Mutations in an antibody Fv against Mdm35

The target was mitochondrial distribution and morphology protein 35 (Mdm35) from Saccharomycodaceae.

Target sequence: MGQSISSPVPVFAKECTELHKKYDQCFSTWYDKEFLKGESMENPCLDQWTDYMQCVNVALIKKGIRSIDTFDKEDLPDNIGEVLKQHAASQESTSEKNA

Starting Fv, numbered sequentially along each chain: VH: QVQLQESGPGLVKPSETLSLTCTVSGGSVTSFTYIFGWIRQPPGKGLEWIGSILGGGMTFYNPSLKSRVTISVDTSKNQFSLKMNSMTAADTAVYYCAREPLVTRRLLKQKKRKRTSYWGQGTLVTVSS VL: QSALTQPPSVSGAPGQRVAISCTGSSANLGPDNYVHWYQQLPRTAPKLLIYGNSKRASGVPDRFSGSQSGTSASLVITGLQPEDEADYFCQSVHIYSQYGVFGTGTKVTVL

This is the structural model for those sequences.
Amino acid sequence: MGQSISSPVPVFAKECTELHKKYDQCFSTWYDKEFLKGESMENPCLDQWTDYMQCVNVALIKKGIRSIDTFDKEDLPDNIGEVLKQHAASQESTSEKNA
Amino acid sequence: QVQLQESGPGLVKPSETLSLTCTVSGGSVTSFTYIFGWIRQPPGKGLEWIGSILGGGMTFYNPSLKSRVTISVDTSKNQFSLKMNSMTAADTAVYYCAREPLVTRRLLKQKKRKRTSYWGQGTLVTVSS
Amino acid sequence: QSALTQPPSVSGAPGQRVAISCTGSSANLGPDNYVHWYQQLPRTAPKLLIYGNSKRASGVPDRFSGSQSGTSASLVITGLQPEDEADYFCQSVHIYSQYGVFGTGTKVTVL
């Protein structure tokens, strides 16, 4: 049955909640309309899953949980360098405000 | 570079279980833009896809083999494995592990990135008394 | 049991064009399928040439091209070289099940 109802979005990846919802909506629609009726046993939601997983990978890097060099480049967005620059700028601004 | 290497026994008795492991180096088994699979080729014959596993543990199986096949991943060792029950002489083949592009409409629409596959060298498994 | 059909062999002289057909049905080569092409040299693992119907894999020369229409696909080799002598397999992969049905294989002979 693959991923039935996916696990909750981890705290470190709360920014990925909308993508997780898109996967859940796709999965629930397929499950209710096709799988339970025996119409299709194949989960059609791979695109939504991969979108969510890419977002989770970026969140892992931002939180320092995994180093960027442990990922295949193709599992990260093309603009990962820009995303990490924007994240670093945001962290610096937050640190100055709290100091 | 990405390299794949099969390991496991080359001889299996009829009715017993085949266990093969593929060790991946230079890439991660947790990838979700590539899929990790097992393919076999009987000597002098064509190729047959057995099944695949996607990062996160989602598995896909050839329906004709599904009842006796299990594919799993060990992320700590960067390995994925094949178990095939109830082996017969008809299962004698070279068994390959491979990393292949995941086939989805979205990933195949990407024009900028070229992909490729990596296969192990293959391991002959003979099923004999 | 539902292998894709390929001609058993094709041949050409160096520099010529050869084409290899891969024929299926709506069940195994339909709108939700994408076709890959592999080259297999003797005693070696297959090497990906074409994926996603027409995309050339990394490191593959542009004299290899692929196309798909209806329930059929084609691999074309232009400027045939002696090193192109090999077995060639198509594979149709379904976007959801990832079920990859292989073709029967074609031996290319360079004269």
């Amino acid at each position: 049955m693959g991923q039935s109802i996916s696990s909750p979005v981890p705290v470190f990846a709360k920014e990925c909640t909308e993508l997780h919802k898109k996967y859940d909506q796709c999965f629930s629609t397929w499950y209710d309309k096709e799988f339970l009726k025996g119409e299709s046993m194949e989960n059609p939601c791979l695109d939504q899953w991969t979108d969510y997983m890419q977002c989770v990978n970026v969140a892992l890097i931002k939180k320092g949980i995994r180093s960027i060099d442990t990922f295949d480049k193709e599992d990260l967005p093309d603009n990962i360098g820009e995303v990490l620059k924007q994240h670093a700028a945001s962290q610096e601004s937050t640190s100055e405000k709290n100091a | 570079q990405v390299q794949l290497q099969e390991s496991g026994p080359g001889l299996v008795k009829p009715s017993e279980t085949l266990s093969l492991t593929c060790t991946v180096s230079g890439g991660s088994v947790t990838s979700f833009t590539y899929i990790f699979g097992w393919i076999r080729q009987p000597p002098g014959k064509g190729l047959e896809w057995i099944g695949s596993i996607l990062g996160g543990g989602m598995t896909f199986y050839n329906p004709s083999l599904k009842s006796r096949v299990t594919i799993s991943v060990d992320t700590s060792k960067n390995q994925f494995s094949l178990k095939m029950n109830s082996m017969t002489a008809a299962d004698t083949a070279v068994y390959y592990c491979a990393r292949e592009p995941l086939v989805t409409r979205r990933l195949l629409k990407q024009k900028k990135r070229k992909r490729t596959s990596y296969w192990g060298q293959g391991t002959l498994v003979t099923v004999s008394s | 049991q539902s292998a894709l059909t390929q001609p058993p062999s094709v041949s050409g002289a160096p520099g010529q064009r050869v084409a290899i057909s891969c024929t299926g049905s709506s069940a195994n080569l339909g709108p939700d399928n994408y076709v890959h092409w592999y080259q297999q040299l003797p005693r070696t693992a297959p090497k990906l040439l074409i994926y996603g119907n027409s995309k050339r894999a990394s490191g593959v020369p542009d004299r290899f091209s692929g196309s798909q229409s209806g329930t059929s696909a084609s691999l074309v080799i232009t400027g045939l070289q002696p090193e192109d002598e090999a077995d060639y397999f198509c594979q149709s992969v379904h976007i959801y099940s990832q079920y990859g049905v292989f073709g029967t294989g074609t031996k290319v002979t360079v004269l």

All structures and binding changes here were predicted by computer, not measured.

Design 1. The heavy-chain F60M variant showed poorer predicted binding than the starting Fv. In CDR-H2, F60 had packed against target L46, whereas methionine found no lasting contact, and light-chain Q98 also left L46. A rigid ring probably covered this leucine better than a flexible chain. The starting Fv remained the working design.

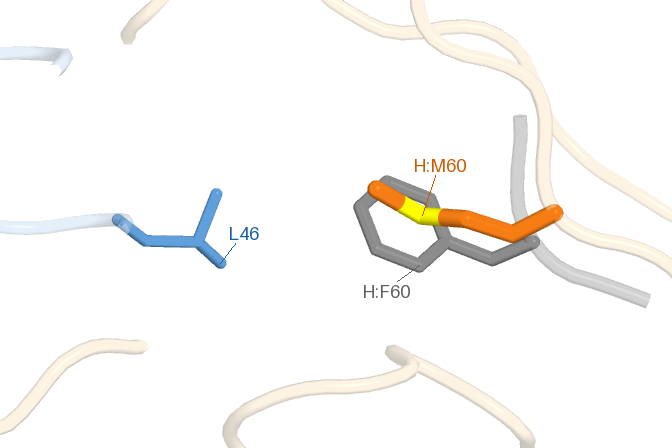
Heavy-chain F60M beside target L46, with the old side chain gray, the new one orange and the target blue. Dashes in these pictures mark polar contacts in a single prediction; the discussion ignores those that don't recur across predictions.

Design 2. The light-chain Y96N variant was predicted to perform better than the working design. This CDR-L3 position rested against target P44 both before and after, so the contacts did not explain the gain. A small polar side chain may simply have suited that loop better. Y96N was carried forward.

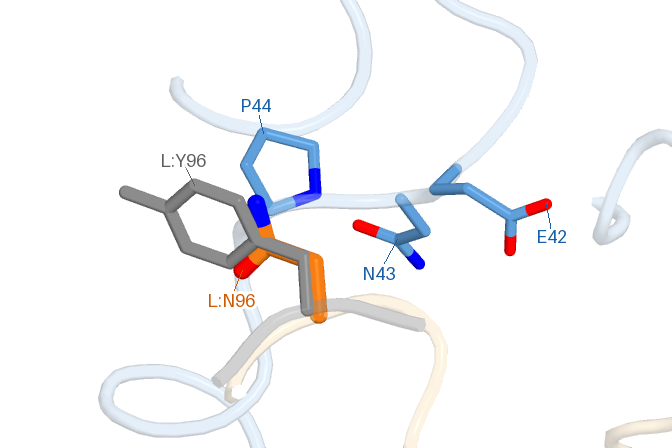
Light-chain Y96N with target E42, N43 and P44.

Design 3. Under heavy-chain R99V, predicted affinity moved downward. R99, in CDR-H3, had formed a salt bridge with target D72, which the short, uncharged valine could not replace. A new bridge from heavy-chain R115 to target E74 apparently did not compensate. R99 was retained.

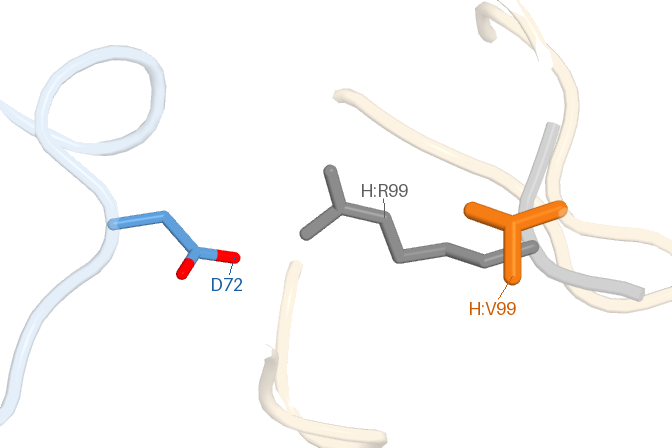
Heavy-chain R99V with target D72.

Design 4. For the heavy-chain F32S variant, computed affinity fell. In CDR-H1, F32 had lain against target T50, M53, Q54 and D75. Serine kept the backbone hydrogen bond to D75 but packed only on M53, suggesting that this helical surface needed more nonpolar bulk. The mutation was dropped.

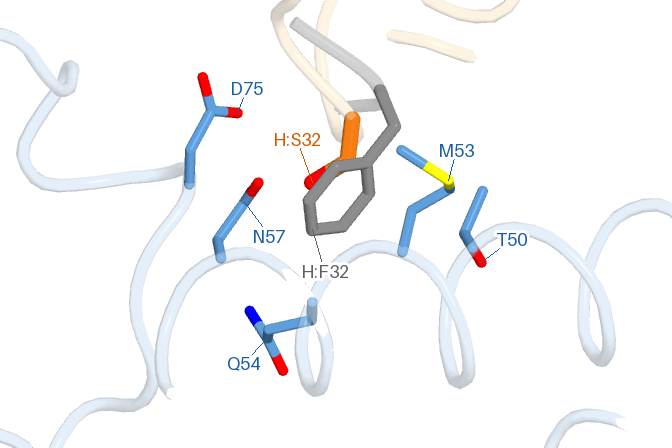
Heavy-chain F32S with target T50, M53, Q54, N57 and D75.

Design 5. Heavy-chain Y34S left the modelled interface about as strong as before. This CDR-H1 tyrosine had packed against target E74 and hydrogen-bonded to it, and serine did neither. New heavy-chain bonds may have offset the loss: R99 and T33 to E74, and S28 to target D72. The working design was unchanged.

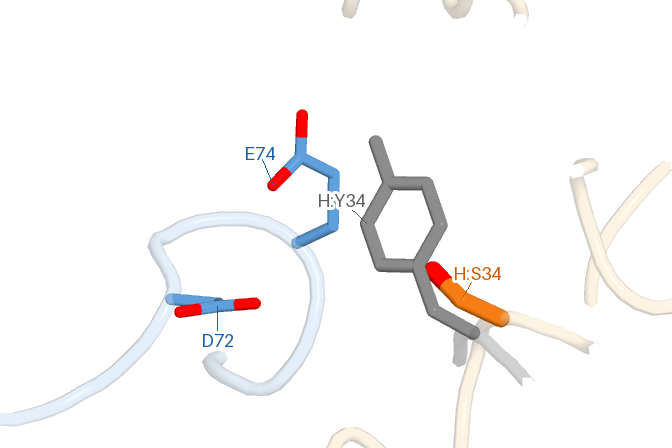
Heavy-chain Y34S with target D72 and E74.

Design 6. With heavy-chain F32L+L54R in place, predicted binding was far weaker than for the working design. L32 kept most of the phenylalanine's contacts but lost target T50. In CDR-H2, L54 had only grazed target L46 and W49, while arginine hydrogen-bonded to T50 and the L46 backbone. A charge beside that hydrophobic patch may have been costly, but the two effects could not be separated. Neither mutation was kept.

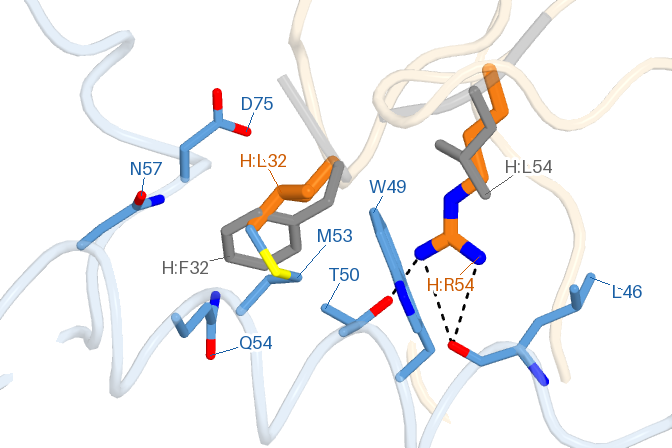
Heavy-chain F32L+L54R with target L46, W49, T50, M53, Q54, N57 and D75.

Design 7. The heavy-chain G26P+R106L variant showed poorer predicted binding. In CDR-H1, proline gave up the glycine's marginal contact with target D72. In CDR-H3, leucine preserved packing and a backbone hydrogen bond with target D47, but lost the arginine's salt bridge and packing with D51. The missing charge was a plausible cause, though a stiffened CDR-H1 could also have contributed. Both were discarded.

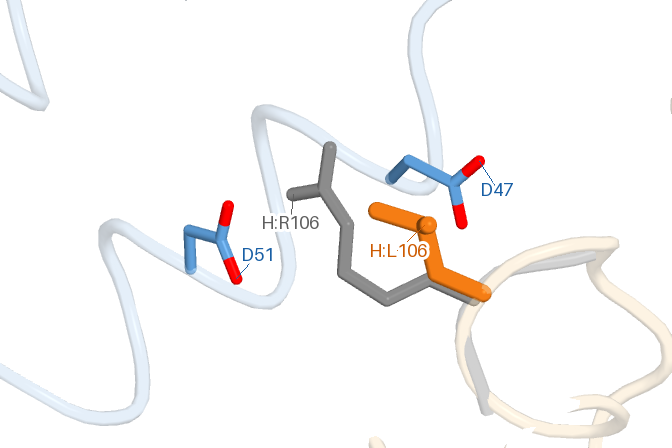
Heavy-chain R106L with target D47 and D51.

Design 8. The heavy-chain M58Y variant performed worse than the working design in the prediction. In CDR-H2, M58 had nestled against target Q3, L46 and W49. With tyrosine the Fv shifted position, the new ring met target V58 instead, and the heavy-chain contacts from F60 to L46 and R99 to D72 disappeared. The original site seemed a poor fit for a hydroxyl-bearing ring. M58 stayed.

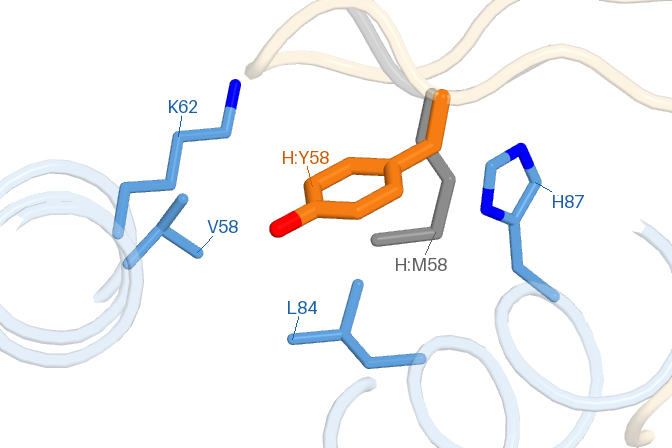
Heavy-chain M58Y with target V58, K62, L84 and H87, the old binder overlaid on the new pose.

Design 9. Under light-chain I95D, computed affinity moved downward. Both residues at this CDR-L3 position merely brushed target L46, but heavy-chain R106 and R113 lost hydrogen bonds to the target. The effect was probably indirect, perhaps because the added charge disturbed the neighboring CDR-H3. I95 was retained.

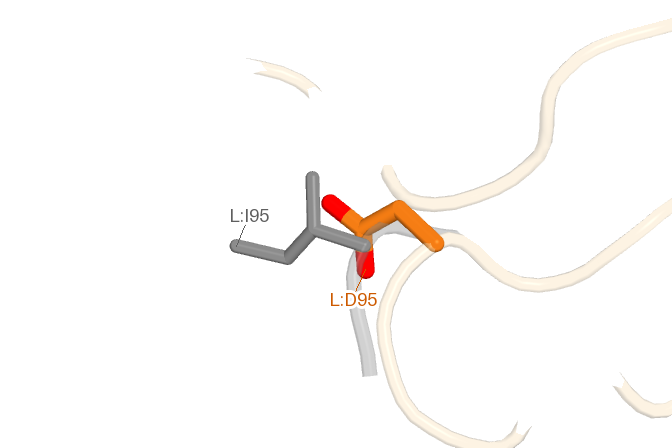
Light-chain I95D, with no target residue near enough to be drawn.

Design 10. For the heavy-chain T33N+M58F variant, predicted affinity fell sharply. In CDR-H1, N33 kept the threonine's hydrogen bonds to target D75 and added one to the E74 backbone, but no longer packed on D75. F58 touched the same residues as methionine. In CDR-H3, T104 lost its hold on target L46 and D47. This design alone could not show which mutation was responsible, and neither was adopted.

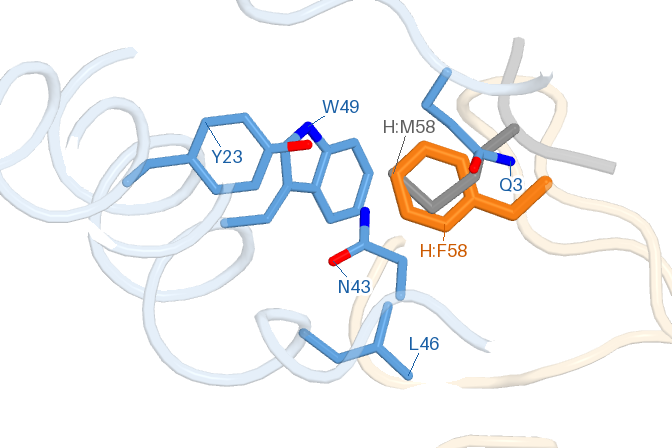
Heavy-chain M58F with target Q3, Y23, N43, L46 and W49.

Design 11. Heavy-chain S31R greatly weakened the modelled interface. This CDR-H1 serine had hydrogen-bonded to target D75, and arginine formed salt bridges with D72, E74 and D75. However, heavy-chain F32 and T33 both lost their backbone hydrogen bonds to D75. The long side chain apparently pried the loop out of a close fit worth more than the new charge pairs. S31 stayed.

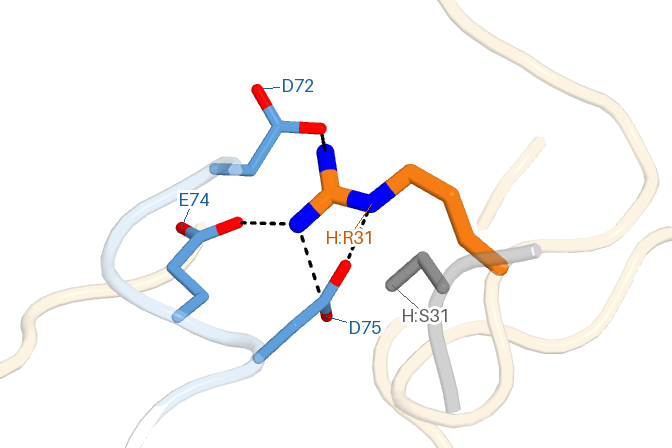
Heavy-chain S31R with target D72, E74 and D75.

Design 12. With heavy-chain T104S in place, predicted binding was about the same as for the working design. Serine preserved this CDR-H3 position's hydrogen bond to target D47 but lost its packing on L46, suggesting that the threonine's methyl group added little. The mutation was not carried forward.

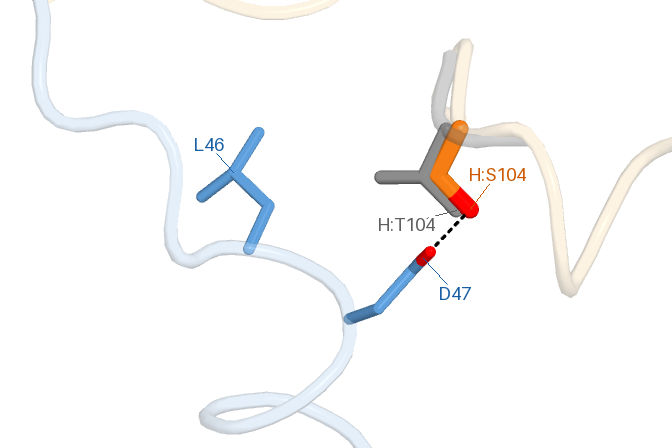
Heavy-chain T104S with target L46 and D47.

Design 13. The heavy-chain M58F variant showed essentially unchanged predicted binding. Like methionine, phenylalanine packed against target Q3, L46 and W49. This pointed to the hydroxyl as the likely problem in design 8, and to T33N, alone or in combination, in design 10. The working design kept M58.

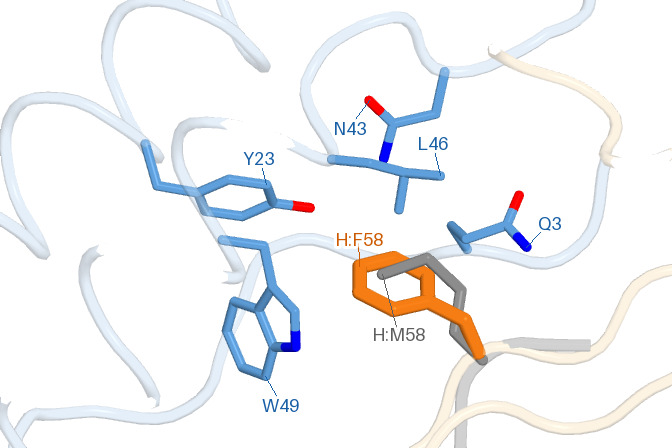
Heavy-chain M58F with target Q3, Y23, N43, L46 and W49.

Design 14. The heavy-chain F32L+K109R variant was predicted to outperform the working design. L32 reproduced the phenylalanine's contacts, including target T50, while CDR-H3 position 109 had no stable contact as either residue. CDR-H1 traded interactions: S28 gained hydrogen bonds to target T70 and D72, and T33 to E74, while S31 lost its bond to D75. Neither mutation could be credited alone, but leucine's success here cast suspicion on L54R in design 6. Both were carried forward.

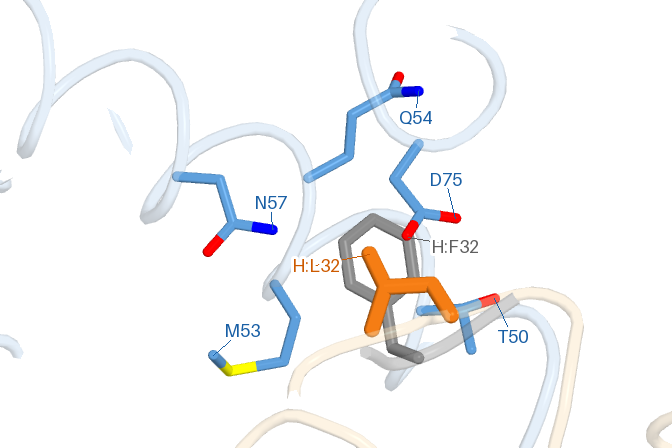
Heavy-chain F32L with target T50, M53, Q54, N57 and D75.

Design 15. Under heavy-chain G56L+T59L, predicted affinity moved downward. In CDR-H2, G56 had lightly touched target W49 and M53, and T59 target G2 and Q3. Neither leucine made a lasting contact, and heavy-chain G55 lost its backbone hydrogen bond to W49. Replacing glycine may have distorted the turn, though T59L could have shared the cost. Both were dropped.

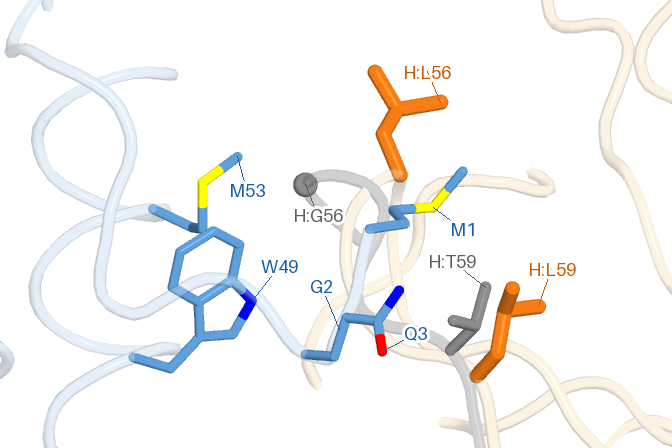
Heavy-chain G56L+T59L with target M1, G2, Q3, W49 and M53.

Design 16. For the heavy-chain G57E variant, computed affinity rose. This CDR-H2 glycine had made no consistent contact, whereas glutamate packed against target W49 and M53, and heavy-chain L54 also settled onto W49. No salt bridge appeared, so the gain probably came from covering the hydrophobic patch, despite the loss of contacts from heavy-chain G55 to W49 and L32 to T50. G57E was kept.

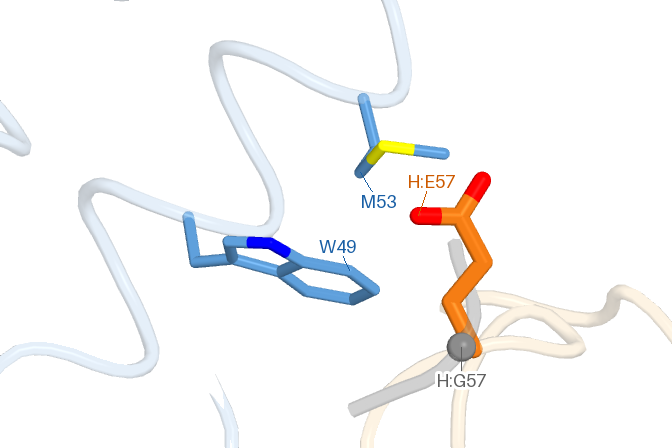
Heavy-chain G57E with target W49 and M53.

Design 16 was the best overall, combining light-chain Y96N with heavy-chain F32L+G57E+K109R. Its interface was modelled with confidence, and its predicted binding was far better than the starting Fv's.

Final sequence: VH: QVQLQESGPGLVKPSETLSLTCTVSGGSVTSLTYIFGWIRQPPGKGLEWIGSILGGEMTFYNPSLKSRVTISVDTSKNQFSLKMNSMTAADTAVYYCAREPLVTRRLLRQKKRKRTSYWGQGTLVTVSS VL: QSALTQPPSVSGAPGQRVAISCTGSSANLGPDNYVHWYQQLPRTAPKLLIYGNSKRASGVPDRFSGSQSGTSASLVITGLQPEDEADYFCQSVHINSQYGVFGTGTKVTVL

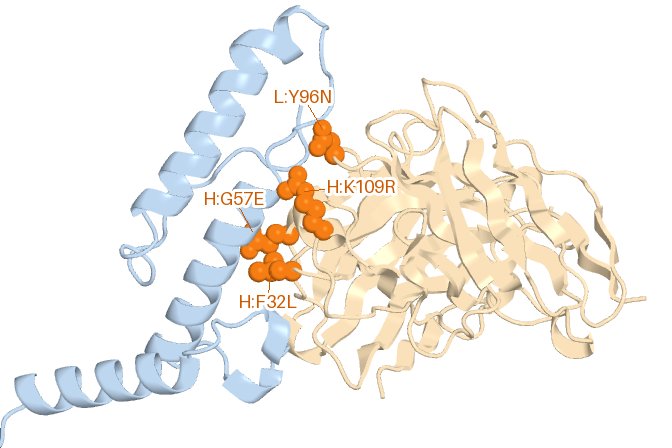
The final complex, with the target pale blue, the binder pale orange and side chains that differ from the start as orange spheres.

The predictions favored covering the target's L46, W49 and M53 patch. On the heavy chain, this meant leucine or phenylalanine at 32, leucine at 54, glutamate rather than glycine at 57, methionine or phenylalanine at 58, and phenylalanine at 60. Against the target's E42 to P44 loop, light-chain 96 did better as asparagine than as tyrosine.

Around that patch, the predictions favored polar partners for the target's acids: heavy-chain R106 for D47 and D51, and a close-fitting CDR-H1, with S31 and T33, for D72 to D75. Heavy-chain R99 also appeared worth keeping, although its salt bridge was absent from the final model. Heavy-chain 34 and 104 tolerated serine.

The predictions disfavored heavy-chain S31R, F32S, M58Y, F60M and R99V, and light-chain I95D. Heavy-chain T33N, L54R, G26P+R106L and G56L+T59L also looked best avoided, though these were tested only in pairs. Extra salt bridges did not pay when they came at the expense of the loop's backbone fit.